The target is a bacterial protein of the DUF5713 family, or possibly one domain of it. Its site is mostly helical, taking in F13, L14, C17 and E21 along one stretch and Y69, F70, T74 and Y75 along another. The binder is a nanobody, numbered sequentially along its chain rather than by an antibody scheme.

Target sequence: MCNFLVDKCKAIFLNVCERIEQEKPQNLDKLYAITHEATEQINDLQDEFDENDSEIETVARDCFGTTMYFIAQTYGFEDADIEELIAPRDW

Starting nanobody: EVQLVESGGGLVQPGGSLRLSCAASGRTDDTLLMGWFRQAPGKGRELVASIILILDKTYYPDSVEGRFTISRDNAKRMVYLQMNSLRAEDTAVYYCAAGSSDSGLEGYRYWGQGTQVTVSS

Predicted complex (target, then binder):
């Protein structure tokens, strides 16, 4: 289902993990600051998705949101709201 | 729907090793997150290893970092926990758990029955 996540998006998500490990956000607001910056980086990749005329864009969006949520869960932010995690998305 | 069955638990001496296995069946194509949890008597469940499958990203808490390794074999629908340098404090029931990409955002929705690991002289 989510096997087509492009390498650039994977790098953005891995960087979210690394930032959480390094910065150790102590509350949701600090977590959201990290995930919002990552979401903006994914926004910047939108031209690349449009240029490739990809039919997988809707499935990729579900994977991006779910992936960000599972990252938050993994690092102990069980109360994180997926809509807030990816709030600045334009996808 | 995913069904998970753990195996490989048992009695081991301190400093010893065990490898736990988790066999997954059902609709495993939607699984994005796999984890191992443990629960000692009188305590809550504790995550000891996880992997976000599409990122191949593993996570371990400090208590087991360097001693436990999560791995997978997609062809066999298996997830493993290699536990080395076991200590008495590792004694617990160990559970395999999975999270799916479906519309539910509940994290680890699917759980196995658990397998007992006892570390004792």
């Amino acid at each position: 289902m989510c096997n087509f996540l492009v390498d650039k998006c994977k790098a953005i998500f891995l960087n979210v993990c690394e930032r959480i490990e390094q910065e150790k956000p102590q509350n949701l607001d600090k977590l959201y600051a990290i995930t919002h910056e990552a979401t903006e980086q994914i926004n910047d990749l939108q031209d690349e998705f449009d240029e490739n005329d990809s039919e997988i864009e809707t499935v990729a969006r579900d994977c991006f949101g779910t992936t960000m949520y599972f990252i938050a869960q993994t690092y102990g932010f069980e109360d994180a709201d997926i809509e807030e995690l990816i709030a600045p998305r334009d996808w | 729907e995913v069904q998970l069955v753990e195996s490989g638990g048992g009695l081991v001496q301190p400093g010893g090793s065990l490898r736990l296995s988790c066999a997954a069946s059902g609709r495993t194509d939607d699984t994005l997150l796999m984890g191992w949890f443990r629960q000692a008597p009188g305590k809550g469940r504790e995550l000891v290893a996880s992997i976000i499958l599409i990122l191949d990203k593993t996570y371990y808490p400090d208590s087991v970092e360097g001693r436990f390794t999560i791995s997978r074999d997609n062809a066999k629908r298996m997830v493993y926990l290699q536990m080395n340098s076991l200590r008495a404090e590792d004694t617990a029931v160990y559970y395999c758990a999975a999270g799916s990409s479906d519309s539910g955002l509940e994290g680890y929705r699917y759980w196995g029955q658990g397998t007992q690991v006892t570390v004792s002289s």

All structures and outcomes here are computed predictions, plausible but untested by experiment.

Round 1 makes S101T in CDR3. Once it is in the sequence, predicted affinity is higher. Serine and threonine both only graze target C2 and T66, so the contacts do not explain the gain. This variant becomes the current lead.

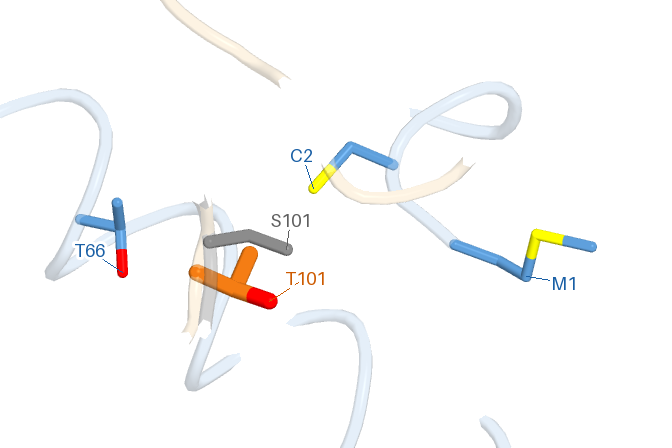
S101T near target M1, C2 and T66, with the old side chain gray, the new one orange and target residues blue. Dashes in these pictures mark polar contacts in a single prediction; only those that persist from model to model count as bonds in the text.

Round 2 evaluates L32Q+L55V+Y59N+G107Y. This binder is predicted to bind far more weakly than the current lead. In CDR1, Q32 trades target C2 for C63 and puts a polar amide against F70. In CDR2, the shorter V55 loses target T67 and N59 loses Y75. In CDR3, Y107 adds packing and hydrogen bonds to target T74, but these apparently cannot offset the combined losses.

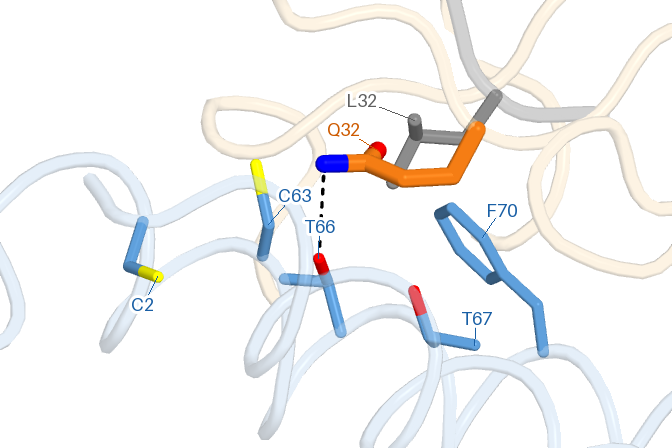
L32Q with target C2, C63, T66, T67 and F70.

Round 3 makes K57M in CDR2. In short, the prediction is much worse. Lysine lays its carbon chain against target L14 and C17 and forms a salt bridge with E21. Methionine is similar in length but uncharged, and keeps only C17, suggesting that this position needs a positive tip as well as reach.

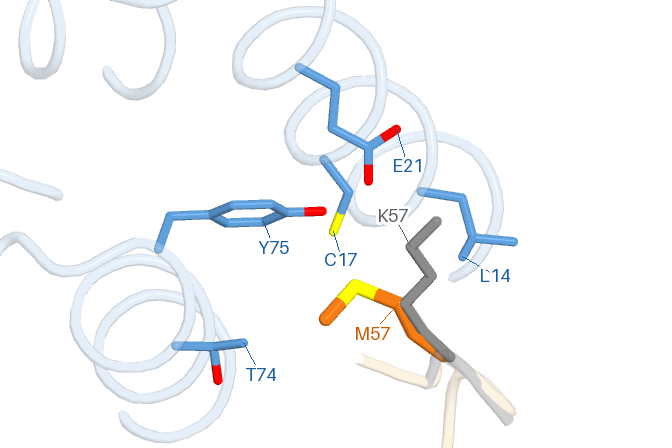
K57M with target L14, C17, E21, T74 and Y75.

With L33I+I52N+K57R+T101S in round 4, expected affinity falls sharply. The variant has no reliable docked arrangement, so its contacts cannot be read. In the current lead, binder L33 rests on target F70 and I52 on I71. A polar asparagine may suit the latter spot poorly, but no mutation is isolated.

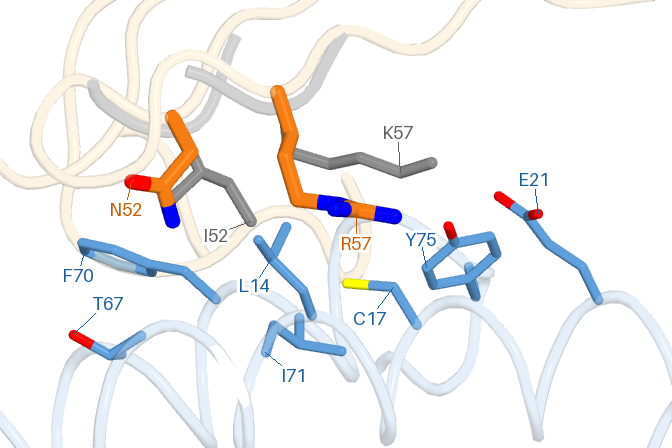
K57R and I52N laid onto the earlier design's pose, with target L14, C17, E21, T67, F70, I71 and Y75.

Round 5 tests L33V+I52L+K57R+G99A. This binder is modelled as binding more strongly than the current lead. V33 keeps target F70 and adds T74, while L52 moves from I71 to T74. R57 preserves lysine's packing and salt bridge, and the methyl of A99 in CDR3 settles against target F70, which glycine only brushed.

Nearby, binder S50 gains a hydrogen bond to the target T74 backbone and T101 now meets F70, although binder L32 and L55 give up some contacts. A closer fit around target F70 and T74 probably explains the gain, with the credit shared by the set. All four mutations join S101T in the current lead.

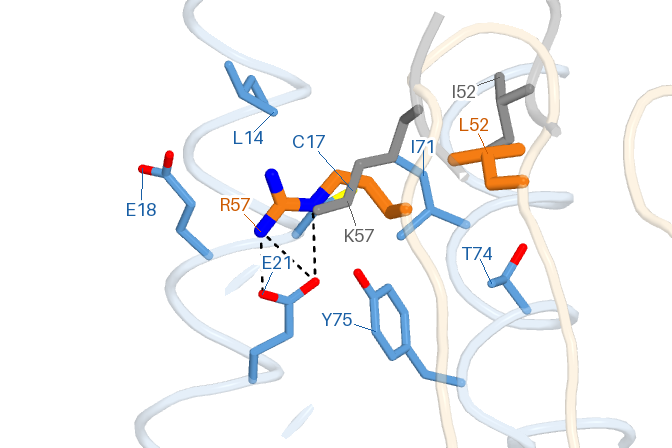
K57R and I52L with target L14, C17, E18, E21, I71, T74 and Y75.

Round 6 makes T58S in CDR2. In a word, the prediction is neutral. Either residue makes only glancing contact with target E21 and Y75, so the methyl seems to matter little. The current lead keeps T58.

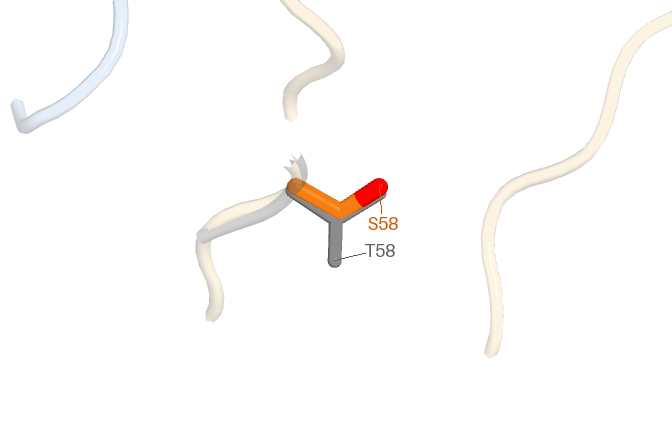
T58S, with no target residue close enough to draw.

Once round 7 introduces L32V+Y59W+E106H+G107E, predicted affinity is much lower. V32 leaves target F70 for T66, and W59 leaves Y75 for T74. The backbone hydrogen bond that G107 made to target Y69 is lost, though H106 makes one instead. The binder shifts and its S50 loses the hydrogen bond to T74, so several disruptions may contribute.

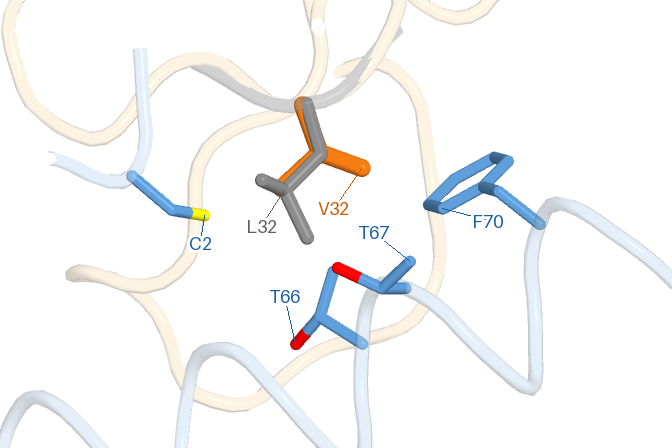
L32V with target C2, T66, T67 and F70, the old binder laid onto the new pose.

Round 8 evaluates Y108G in CDR3. This binder is expected to bind far more weakly than the current lead. The tyrosine hardly meets target Q73 and T74, yet without it binder L105 loses its backbone hydrogen bond to Y69 and its packing on Y69 and I82. The ring probably supports the loop's shape, which a flexible glycine cannot do.

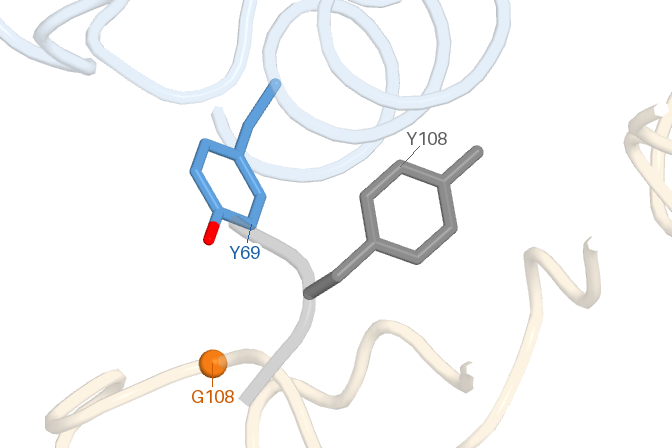
Y108G with target Y69, the old binder laid onto the new pose.

Round 9 makes S50Q in CDR2. The computed verdict is much worse. Serine sits against target T74 and hydrogen-bonds to its backbone. Glutamine still bonds to T74, but the backbone link is gone and the pose moves, taking binder V33 and L52 off T74 and L32 off F70. The longer side chain probably lacks room.

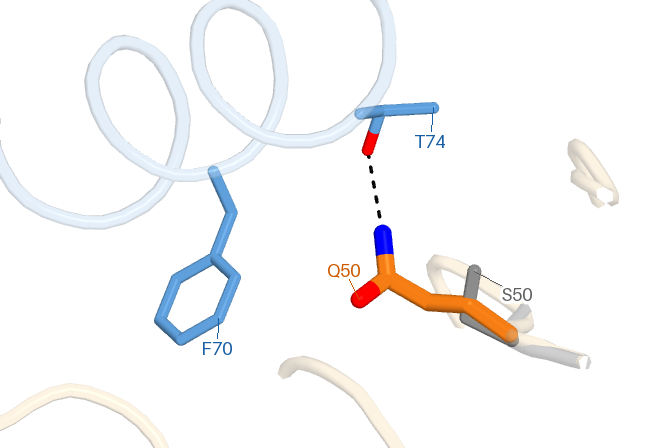
S50Q with target F70 and T74, the old binder laid onto the new pose.

With the reversion T101S in round 10, predicted affinity is about unchanged. Threonine's packing on target F70 fades to a light touch, while binder L52 picks up I71. The advantage seen in round 1 thus seems to depend on the surrounding sequence. The current lead keeps T101.

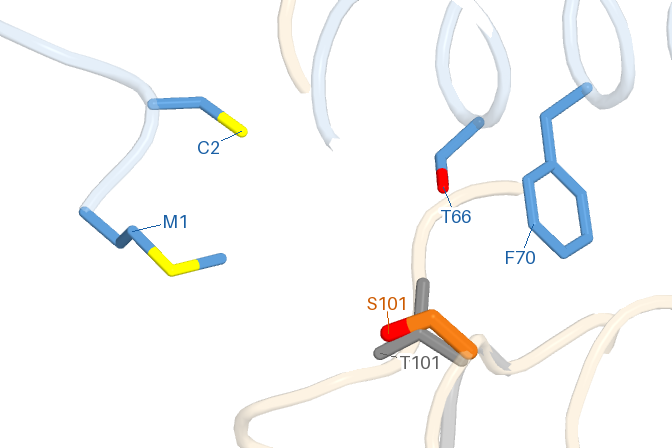
T101S with target M1, C2, T66 and F70.

Round 11 tests R57V+Y59I+G104D+E106K. This binder is predicted to bind much more weakly than the current lead. V57 loses arginine's packing and its salt bridge to target E21, and I59 exchanges Y75 for T74. In CDR3, neither D104 nor K106 makes a firm contact, and the whole pose shifts. The lost salt bridge echoes round 3, though it is not isolated here.

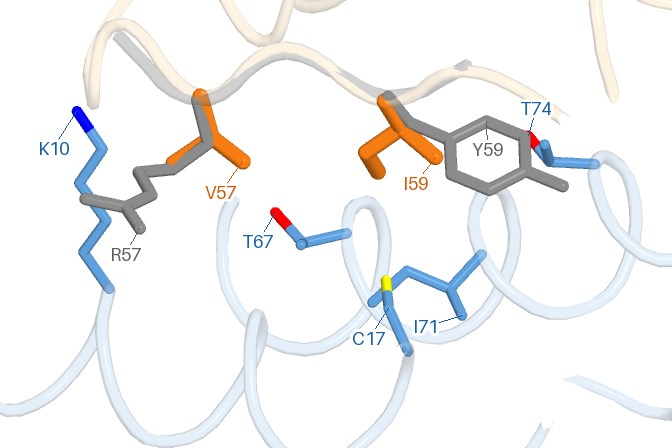
R57V and Y59I with target K10, C17, T67, I71 and T74, the old binder laid onto the new pose.

Round 12 makes Y59S. Summed up, the prediction is far worse. Serine gives up the ring's packing on target Y75 and hydrogen-bonds to the T74 backbone, while binder S50 and V33 lose their hold on T74. The new bond appears a poor substitute for aromatic packing. Asparagine, tryptophan and isoleucine also lost Y75 in earlier combinations.

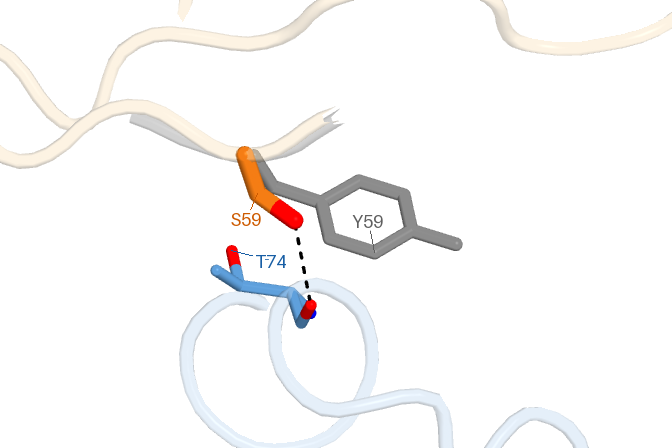
Y59S with target T74, the old binder laid onto the new pose.

Once round 13 places S100F in CDR3, modelled affinity is lower. Like serine, phenylalanine only skims target F70, so the large ring gains little burial. Binder L52 and L55 actually add contacts, and the interface offers no clear reason for the decline.

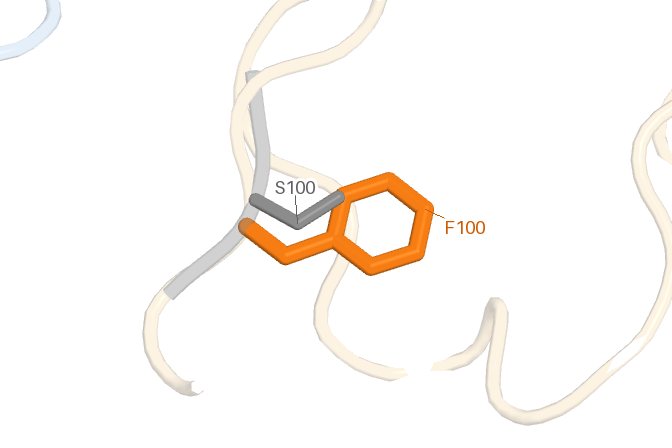
S100F, with no target residue close enough to draw.

Round 14 evaluates S50L+R57K+T58Y+G107I. This binder is expected to bind far more weakly than the current lead. K57 retains arginine's contacts, and Y58 finds no stable partner. L50 touches target T74 but has no hydroxyl for its backbone, and I107 gains F70 and Q73 while losing the hydrogen bond to Y69. Binder V33 and L52 also leave T74, consistent with crowding at positions that held small residues.

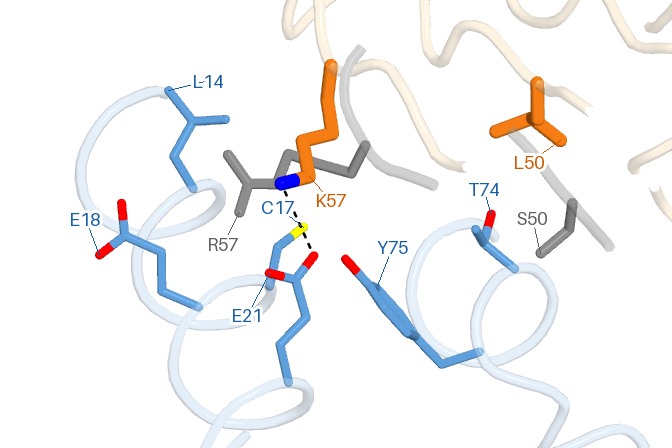
R57K and S50L with target L14, C17, E18, E21, T74 and Y75.

Round 15 combines S50N+L52G+Y59W+E106D. The predicted result is much worse. No dependable pose emerges, so any explanation is tentative. The set alters binder S50 and L52, both previously against target T74, together with the partner of target Y75.

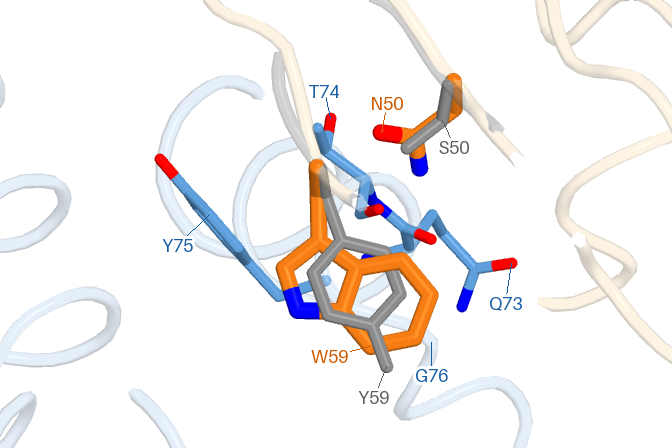
Y59W and S50N laid onto the earlier design's pose, with target Q73, T74, Y75 and G76.

With S50I+L52K+R57K+E106F in round 16, predicted affinity drops steeply. Again the binder's placement is too uncertain to assign contacts. Losing the hydroxyl at binder position 50 and putting a charge at 52 could both disturb the fit around target T74, but their effects cannot be separated from the rest.

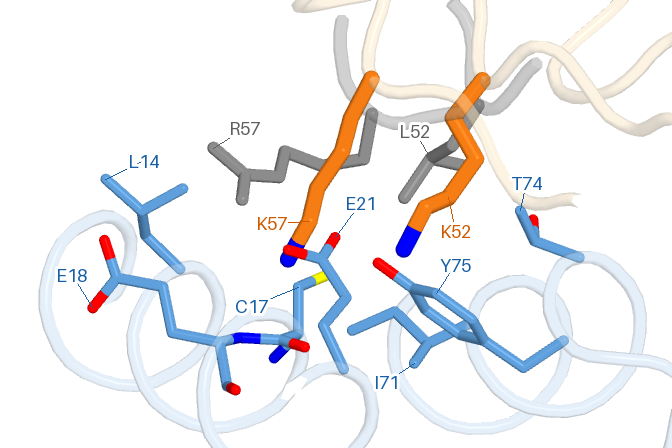
R57K and L52K laid onto the earlier design's pose, with target L14, C17, E18, E21, I71, T74 and Y75.

Round 17 tests V33N in CDR1. This binder is computed to bind more weakly than the current lead. Valine packs against target F70 and T74. Asparagine stays on F70 and hydrogen-bonds to its backbone and to T74, while binder R57 loses L14. The new bonds may not repay the cost of stripping water from an amide.

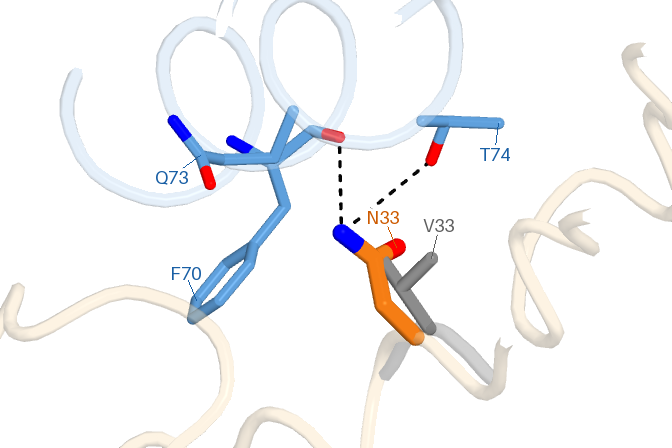
V33N with target F70, Q73 and T74.

The best design overall is the round 5 lead, carrying L33V+I52L+K57R+G99A+S101T. It is predicted to bind far better than the starting nanobody, with a confidently modelled interface.

Final nanobody: EVQLVESGGGLVQPGGSLRLSCAASGRTDDTLVMGWFRQAPGKGRELVASILLILDRTYYPDSVEGRFTISRDNAKRMVYLQMNSLRAEDTAVYYCAAASTDSGLEGYRYWGQGTQVTVSS

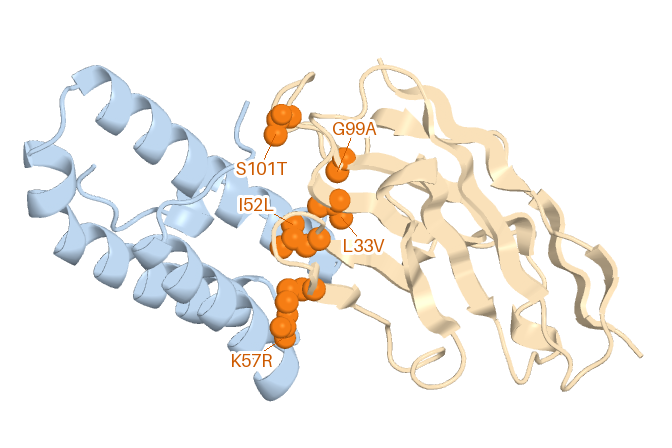
The final complex, with the target pale blue, the binder pale orange and side chains that differ from the start as orange spheres.

Against this target, the predictions favor close, largely nonpolar packing around F70 and T74, supplied by binder L32, V33, L52 and A99, with a small serine at 50 bonding to the T74 backbone. They favor a long, positive residue at binder 57, arginine or lysine, to cross target L14 and C17 and pair with E21, and a tyrosine at 59 against target Y75. Binder I54 and L55 extend the hydrophobic contact to target L5 and F13. In CDR3, L105 and G107 hold target Y69 through backbone hydrogen bonds, apparently supported by Y108, while positions 58 and 101 accept serine or threonine.

The predictions argue against enlarging binder S50, removing the charge at 57 or the rings at 59 and 108, and placing asparagine at 33 or phenylalanine at 100. New hydrogen bonds are not favored where they displace existing packing.